The site on this bacterial thioesterase poses a mixed chemical problem. A binder has to satisfy the backbone hydrogen-bonding groups along the edge of a β-strand, while accommodating nearby aromatic side chains and an N-terminal loop that is partly greasy and partly charged. All structures and binding effects here are computed, and none is measured.

Target sequence: MRIEIPEYKKWVHEMRFKVRWGDMDAMGHVNNAMYFRYLETARIDWMVEAGMAPTPGGQGPVIVNAFCNFHQQLAYPDEVLLKMYVSDPGRTTFETWGTMERISEPGVICAAGGGTVIWVDFPRQKAIELPGWVREMVGAGTSPG

Starting minibinder, 63 residues: HPNPAELLSAEIERKEENGITFFELSGVVREKGRRIPWMVQVLTREEAEEALEQLREIVARLN

Structure prediction before any mutation:
């Protein structure tokens, strides 16, 4: 698993959200686990939008392995833009990435992370090749960088 | 180099959540006087150790 966001990646989604008071821990900052939740929400939102929702008795995406770094603390109240990217289609996998920045400071990355998607045949519980339409969606775009 | 980047700490911990065993690398990097936490969650200890090596390489490149 790579823990650095790649230069070549496809921007596929964004999520704008307000930090909730309940996202904070006793130290007055967003709990580190919540950053993984924000990344997860953006991935699921994109996957649903892209038609990747798992079909009972069929096939679909499973998320494994994740990382995040925390360059700046987030706290309530604030508003955040999460940009989501994909890259590196393999035989059964592709990579997802996310960056978080405050609406008040565009371009200043507060946190960045990623996670690996594995394509699974659910009845067999086995990793299978990415469908051609998924591979094209993940790998077809060019990112100007 | 004033204020060289440094890996201040790194710990790999076995965790269980929702019946799934995983490994969590928690690192702290000092960069330009700031402490930047990193967290990596992977399925095997080997993968956590590989992530730690990547984190060391990232720190080296900051200098």
């Amino acid at each position: 698993m790579r823990i650095e966001i790649p230069e070549y990646k496809k921007w596929v989604h964004e999520m704008r959200f307000k930090v909730r008071w309940g996202d904070m821990d006793a130290m007055g900052h967003v709990n580190n686990a919540m950053y993984f939740r924000y990344l997860e929400t953006a991935r699921i939102d994109w996957m649903v939008e892209a038609g990747m929702a798992p079909t009972p008795g069929g096939q679909g995406p499973v998320i494994v392995n994740a990382f995040c770094n925390f360059h700046q603390q987030l706290a309530y109240p604030d508003e955040v833009l999460l940009k989501m990217y994909v890259s590196d289609p393999g035989r059964t996998t592709f990579e997802t990435w996310g960056t978080m920045e405050r609406i008040s400071e565009p371009g200043v990355i507060c946190a960045a992370g990623g996670g690996t998607v594995i394509w699974v045949d659910f009845p067999r519980q086995k990793a299978i090749e990415l469908p051609g339409w998924v591979r094209e969606m993940v790998g077809a775009g060019t990112s100007p960088g | 180099h004033p204020n060289p980047a440094e890996l201040l700490s790194a710990e790999i911990e076995r965790k269980e959540e929702n019946g799934i065993t995983f490994f969590e690398l928690s690192g702290v990097v000092r960069e330009k006087g700031r402490r930047i936490p990193w967290m990596v969650q992977v399925l095997t200890r080997e993968e956590a150790e590989e992530a730690l090596e990547q984190l060391r390489e990232i720190v080296a490149r900051l200098n």

At the start, binder strand 3 pairs with the target strand, with P37, M39 and Q41 making backbone hydrogen bonds to target F70, C68 and A66. The binder's helix lies against the target's N-terminal loop.

## Mutant 1: L55V

Binder L55, in the helix, grazes target I3. With L55V, predicted binding is greatly diminished, and no reliable bound structure emerges. So slight a contact hardly explains the loss, though valine's low helix propensity may contribute.

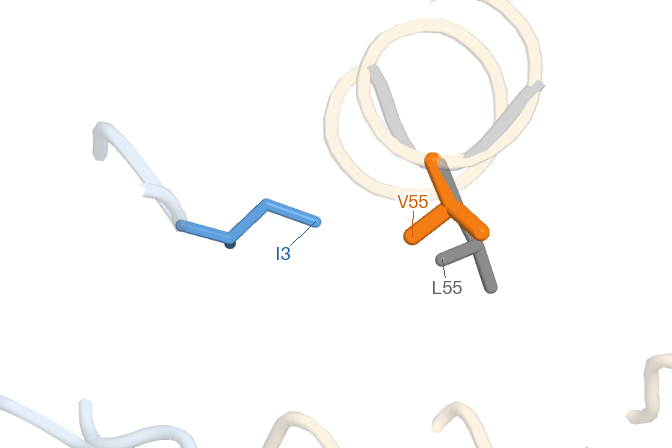
L55V overlaid on the earlier pose near target I3, with the old side chain gray, the new one orange and the target blue. Each close-up shows one of several predicted models, with close polar atoms joined by dashes; some don't hold up in repeat predictions, and the text doesn't count them.

## Mutant 2: R34E/Q54K

Binder R34, in strand 3, brushes target H71 and Q72. Helix residue Q54 rests on target I3 and hydrogen-bonds to the backbone of M1 and I3. If R34E/Q54K is made, binding is likely to be much poorer. The binder's placement becomes uncertain, perhaps because lysine cannot both donate and accept hydrogen bonds as glutamine does, but either mutation could be responsible.

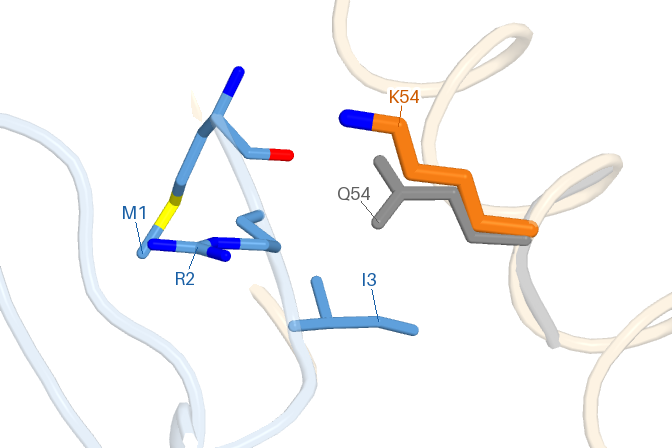
Q54K overlaid on the earlier pose, with target M1, R2 and I3.

## Mutant 3: V40S/L55M

Binder V40, in strand 3, sits against target I3 and F67, while L55 skims I3. The V40S/L55M variant's predicted grip is far looser than before, with no dependable docking. Serine may leave a hydrophobic patch poorly covered, although its effect is not separated from that of L55M.

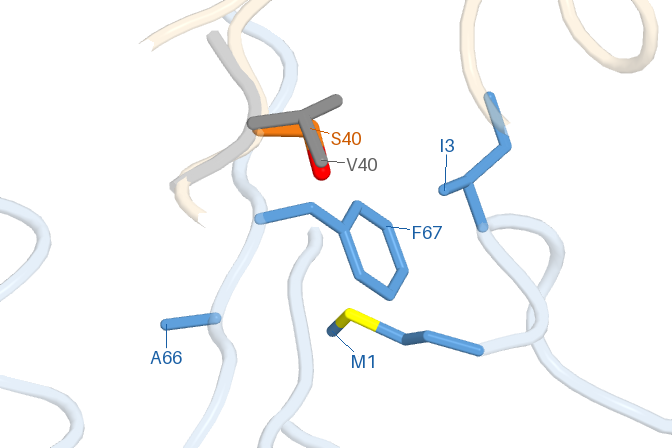
V40S overlaid on the earlier pose, with target M1, I3, A66 and F67.

## Mutant 4: E47K/L55M

In the binder's helix, E47 hydrogen-bonds to target N65 and L55 lightly meets I3. For E47K/L55M, the prediction is sharply weakened binding relative to the best design so far. The complex is too uncertain to show which mutation matters.

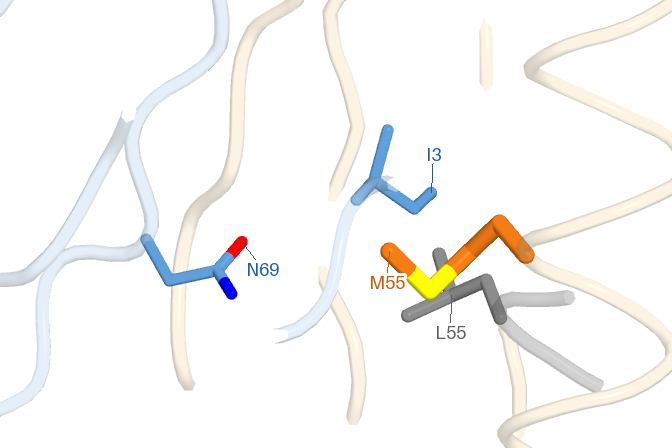
L55M with target I3 and N69.

## Mutant 5: R34L/R61Y

Binder R34 grazes target H71 and Q72, and R61, late in the helix, forms a salt bridge with target E4. Relative to the best design so far, R34L/R61Y is predicted to bind far worse. No clear binding mode remains. Tyrosine cannot supply the charge that pairs with E4, which may be part of the cause.

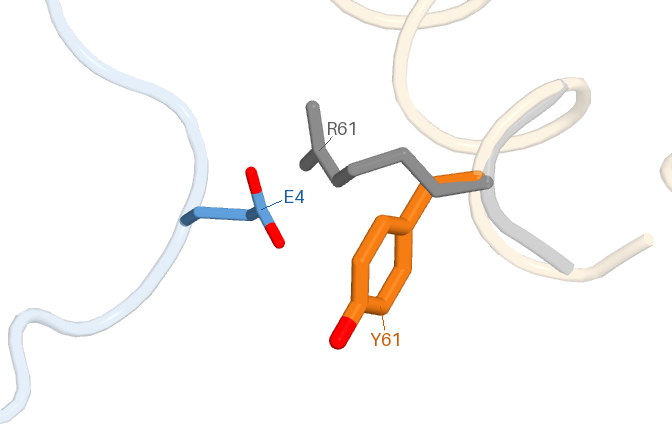
R61Y overlaid on the earlier pose, with target E4.

## Mutant 6: M39A/Q54I

Binder M39 lies against target F36 and F70, while Q54 holds the backbone of target M1 and I3. Carrying M39A/Q54I, the binder forms a much weaker modelled interaction and cannot be placed reliably. Lost aromatic packing and lost hydrogen bonds are both plausible causes.

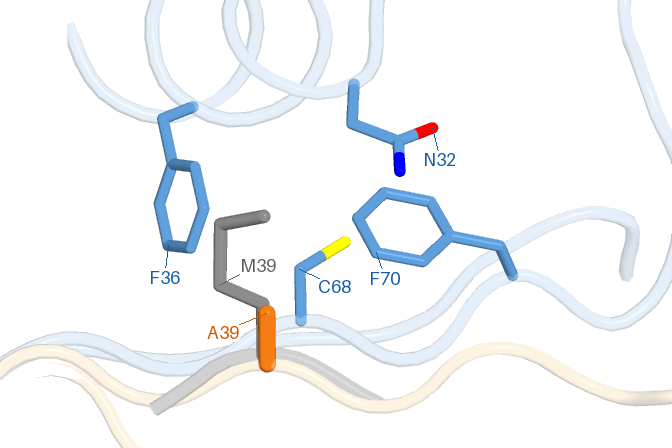
M39A overlaid on the earlier pose, with target N32, F36, C68 and F70.

## Mutant 7: E47K

This mutation alone reverses the charge of binder E47, the hydrogen-bond partner of target N65. Predicted binding is enhanced, and E47K is carried forward. K47 makes no steady target contact, and the backbone hydrogen bond from binder L43 to N65 also disappears, so the contacts do not explain the gain. The result does implicate L55M in mutant 4.

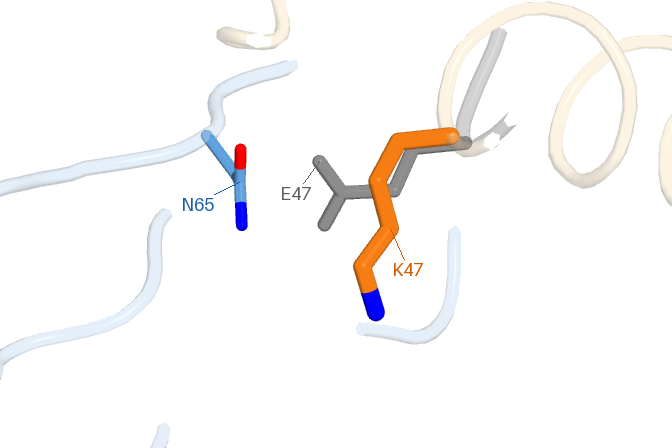
E47K with target N65.

## Mutant 8: R34T/A51I

Binder R34 just reaches target H71 and Q72, and helix residue A51 just reaches I3. If R34T/A51I is made, binding is expected to be far poorer. No trustworthy complex results. Isoleucine may crowd the helix where it meets the target loop, but R34T could also contribute.

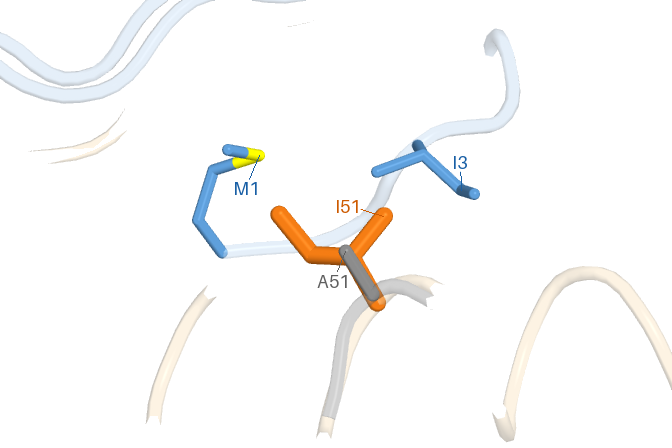
A51I overlaid on the earlier pose, with target M1 and I3.

## Mutant 9: M39I/L43N

Binder M39 contacts target F36 and F70, and L43, in the loop after strand 3, now only skims target V64 and N65. The M39I/L43N variant's computed grip is tighter than before, and both mutations are kept. I39 retains the aromatic contacts and the backbone bond to target C68, while N43 has no stable partner. Isoleucine may favor the strand and asparagine the loop, but neither can be credited alone.

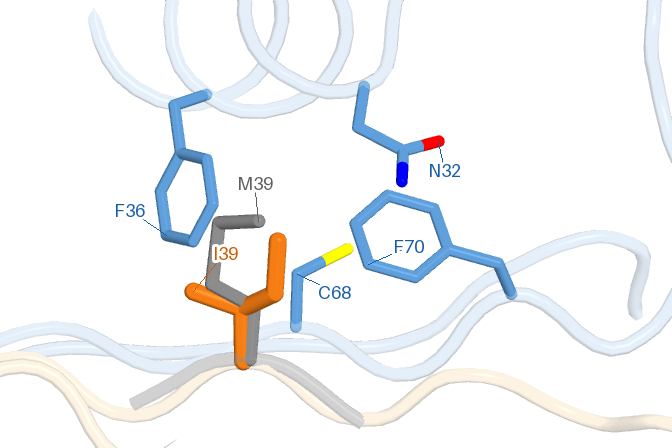
M39I with target N32, F36, C68 and F70.

## Mutant 10: E6A

Binder E6, in strand 1, has no persistent target contact. For E6A, predicted binding is essentially unchanged, and the mutation is not kept. Alanine makes no steady contact either, consistent with a position outside the interface.

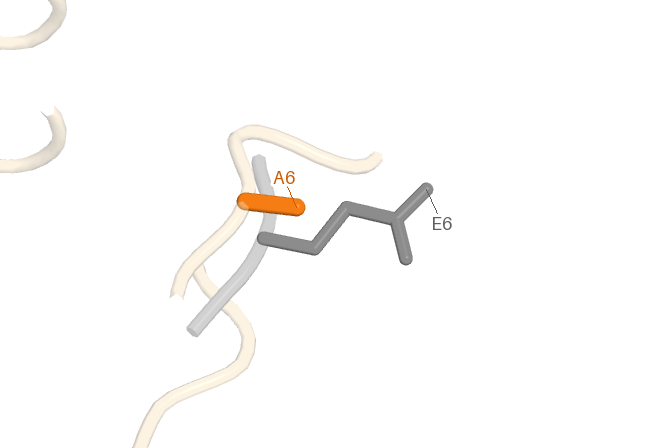
E6A, with no target residue close enough to draw.

## Mutant 11: T21I/K47E

Neither binder T21, in strand 2, nor K47, in the helix, steadily touches the target. Relative to the best design so far, T21I/K47E is predicted to bind better, and both mutations are carried forward, restoring E47. Neither new side chain engages the target, but binder N43 gains a hydrogen bond to the backbone of target V64. The benefit may therefore be indirect, and position 47 shows no consistent charge preference.

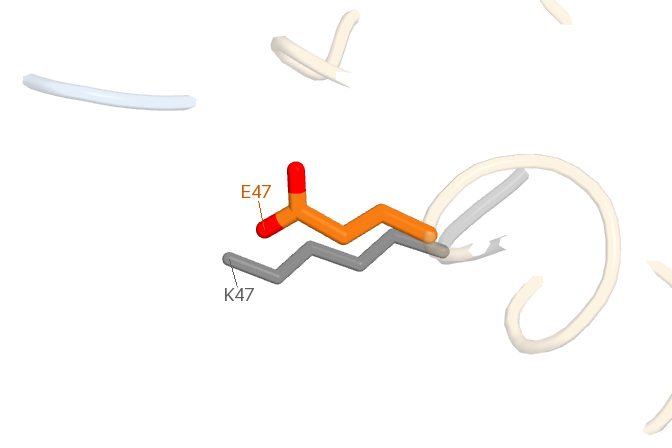
K47E, with no target residue close enough to draw.

## Mutant 12: R61Q

Binder R61 pairs with the carboxylate of target E4. Carrying R61Q, the binder forms a far weaker predicted interaction than the best design so far, with no well-defined pose. Glutamine is polar but shorter and neutral, so this single mutation suggests that the salt bridge needs arginine's charge, and perhaps its reach.

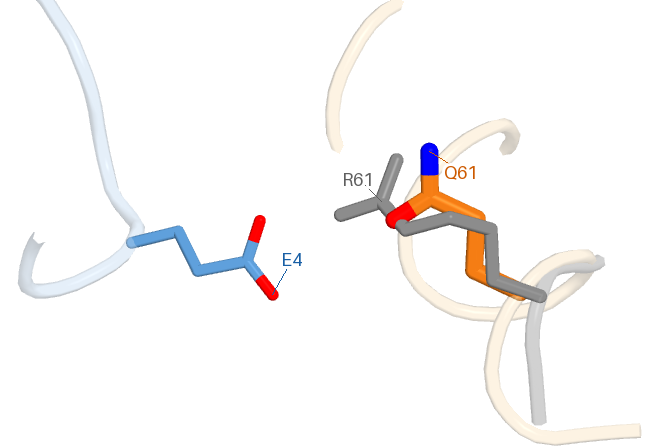
R61Q overlaid on the earlier pose, with target E4.

## Mutant 13: R34K

Binder R34 now hydrogen-bonds to the backbone of target H71. With R34K, modelled binding is roughly preserved, and arginine stays. K34 has no steady contact, while binder I39 picks up one with target N32. The H71 bond may be dispensable, or its loss may be offset.

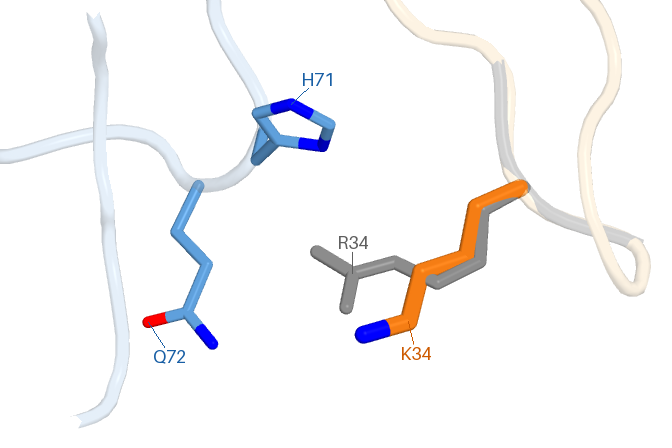
R34K with target H71 and Q72.

## Mutant 14: I36K/L55F

Binder I36, in strand 3, leans on target H71, and L55 grazes I3. If I36K/L55F is made, binding is expected to be much poorer. The bound arrangement is unresolved. Lysine may sit badly against the histidine, or phenylalanine may be too bulky for position 55.

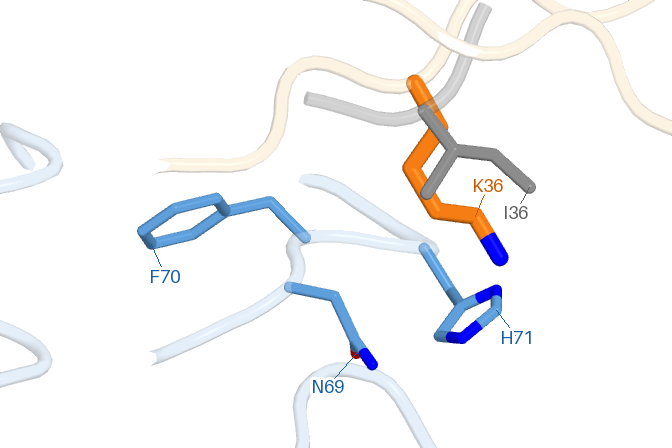
I36K overlaid on the earlier pose, with target N69, F70 and H71.

## Mutant 15: I39Y

Binder I39 nestles against target F36 and F70 and shares a backbone bond with C68. The I39Y variant's predicted grip is far looser than before. Yet Y39 keeps these contacts and adds target N32, and binder Q41 gains contact with F36. The contacts do not explain the loss, though the larger ring may strain the fit or bury its hydroxyl unfavorably.

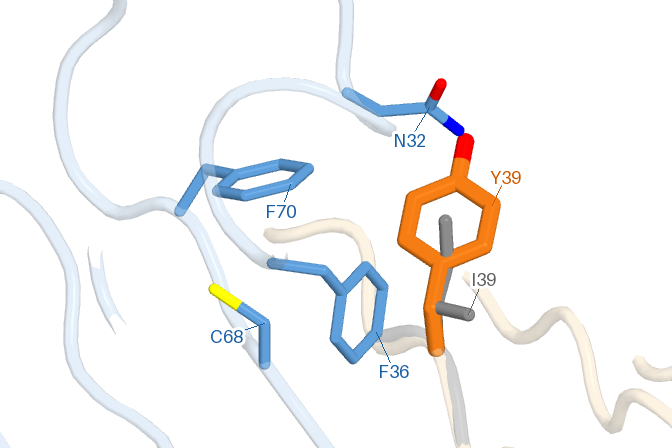
I39Y with target N32, F36, C68 and F70.

## Mutant 16: R34E

This mutation reverses the charge of binder R34, which bonds to the backbone of target H71. Predicted binding is about unchanged, and R34E is not kept. E34 makes no lasting contact, so neither that bond nor the positive charge seems essential. This points toward Q54K as the problem in mutant 2, although the background differs.

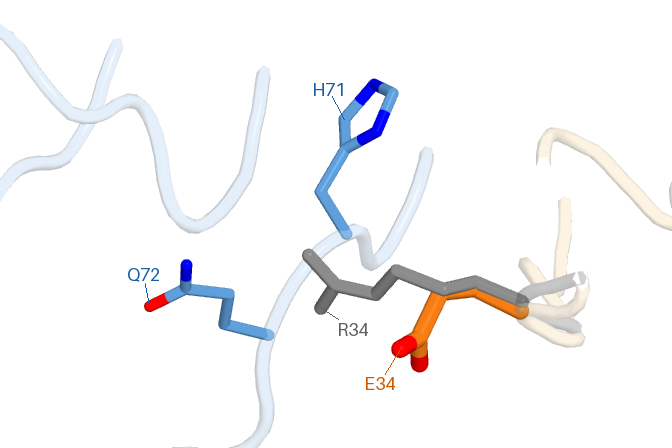
R34E with target H71 and Q72.

## Mutant 17: Q54G/R61H

Binder Q54 bonds to the backbone of target M1 and I3, and R61 pairs with target E4. Carrying Q54G/R61H, the binder forms a much weaker computed interaction, without a credible pose. Glycine has no side chain and histidine is mostly neutral, so both polar links to the loop are probably lost.

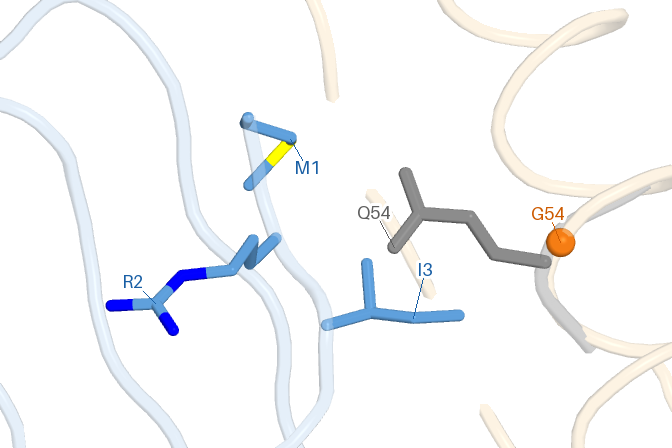
Q54G overlaid on the earlier pose, with target M1, R2 and I3.

## What the predictions favor

The best design overall is mutant 11, which differs from the start by T21I/M39I/L43N. It is predicted to bind far better than the start, and its interface is modelled with confidence.

Final sequence: HPNPAELLSAEIERKEENGIIFFELSGVVREKGRRIPWIVQVNTREEAEEALEQLREIVARLN

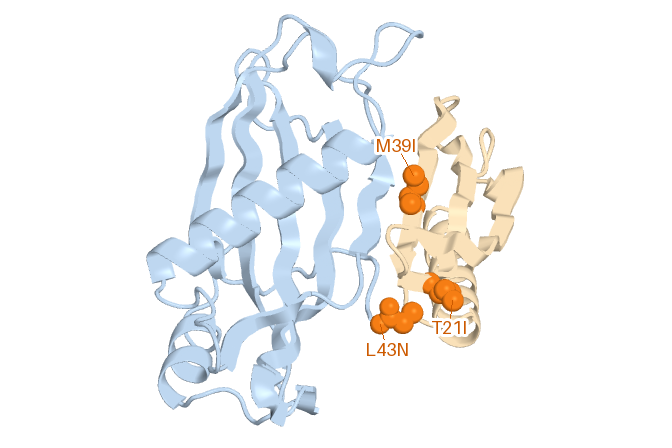
The final complex, with the target pale blue, the binder pale orange and side chains that differ from the start as orange spheres.

The predictions favor a binder strand whose backbone at 37, 39 and 41 pairs with target F70, C68 and A66. Hydrophobic side chains line it: I36 against target H71, W38 and V40 against I3 and F67, and a medium-sized residue such as isoleucine at 39 against F36 and F70. Just beyond the strand, binder N43 can bond to the backbone of target V64.

On the helix, they favor glutamine at 54 for the target loop's backbone, leucine at 55, isoleucine at 58 against target I3 and E4, and arginine at 61 for the salt bridge. Binder position 6 tolerates alanine, and 34 tolerates either charge.

The clearest things to avoid are valine at 55, tyrosine at 39 and loss of the charge at 61. Methionine at 55 and lysine at 54 are implicated indirectly, while the evidence against lysine at 36, alanine at 39, serine at 40 and isoleucine at 51 comes only from paired mutations.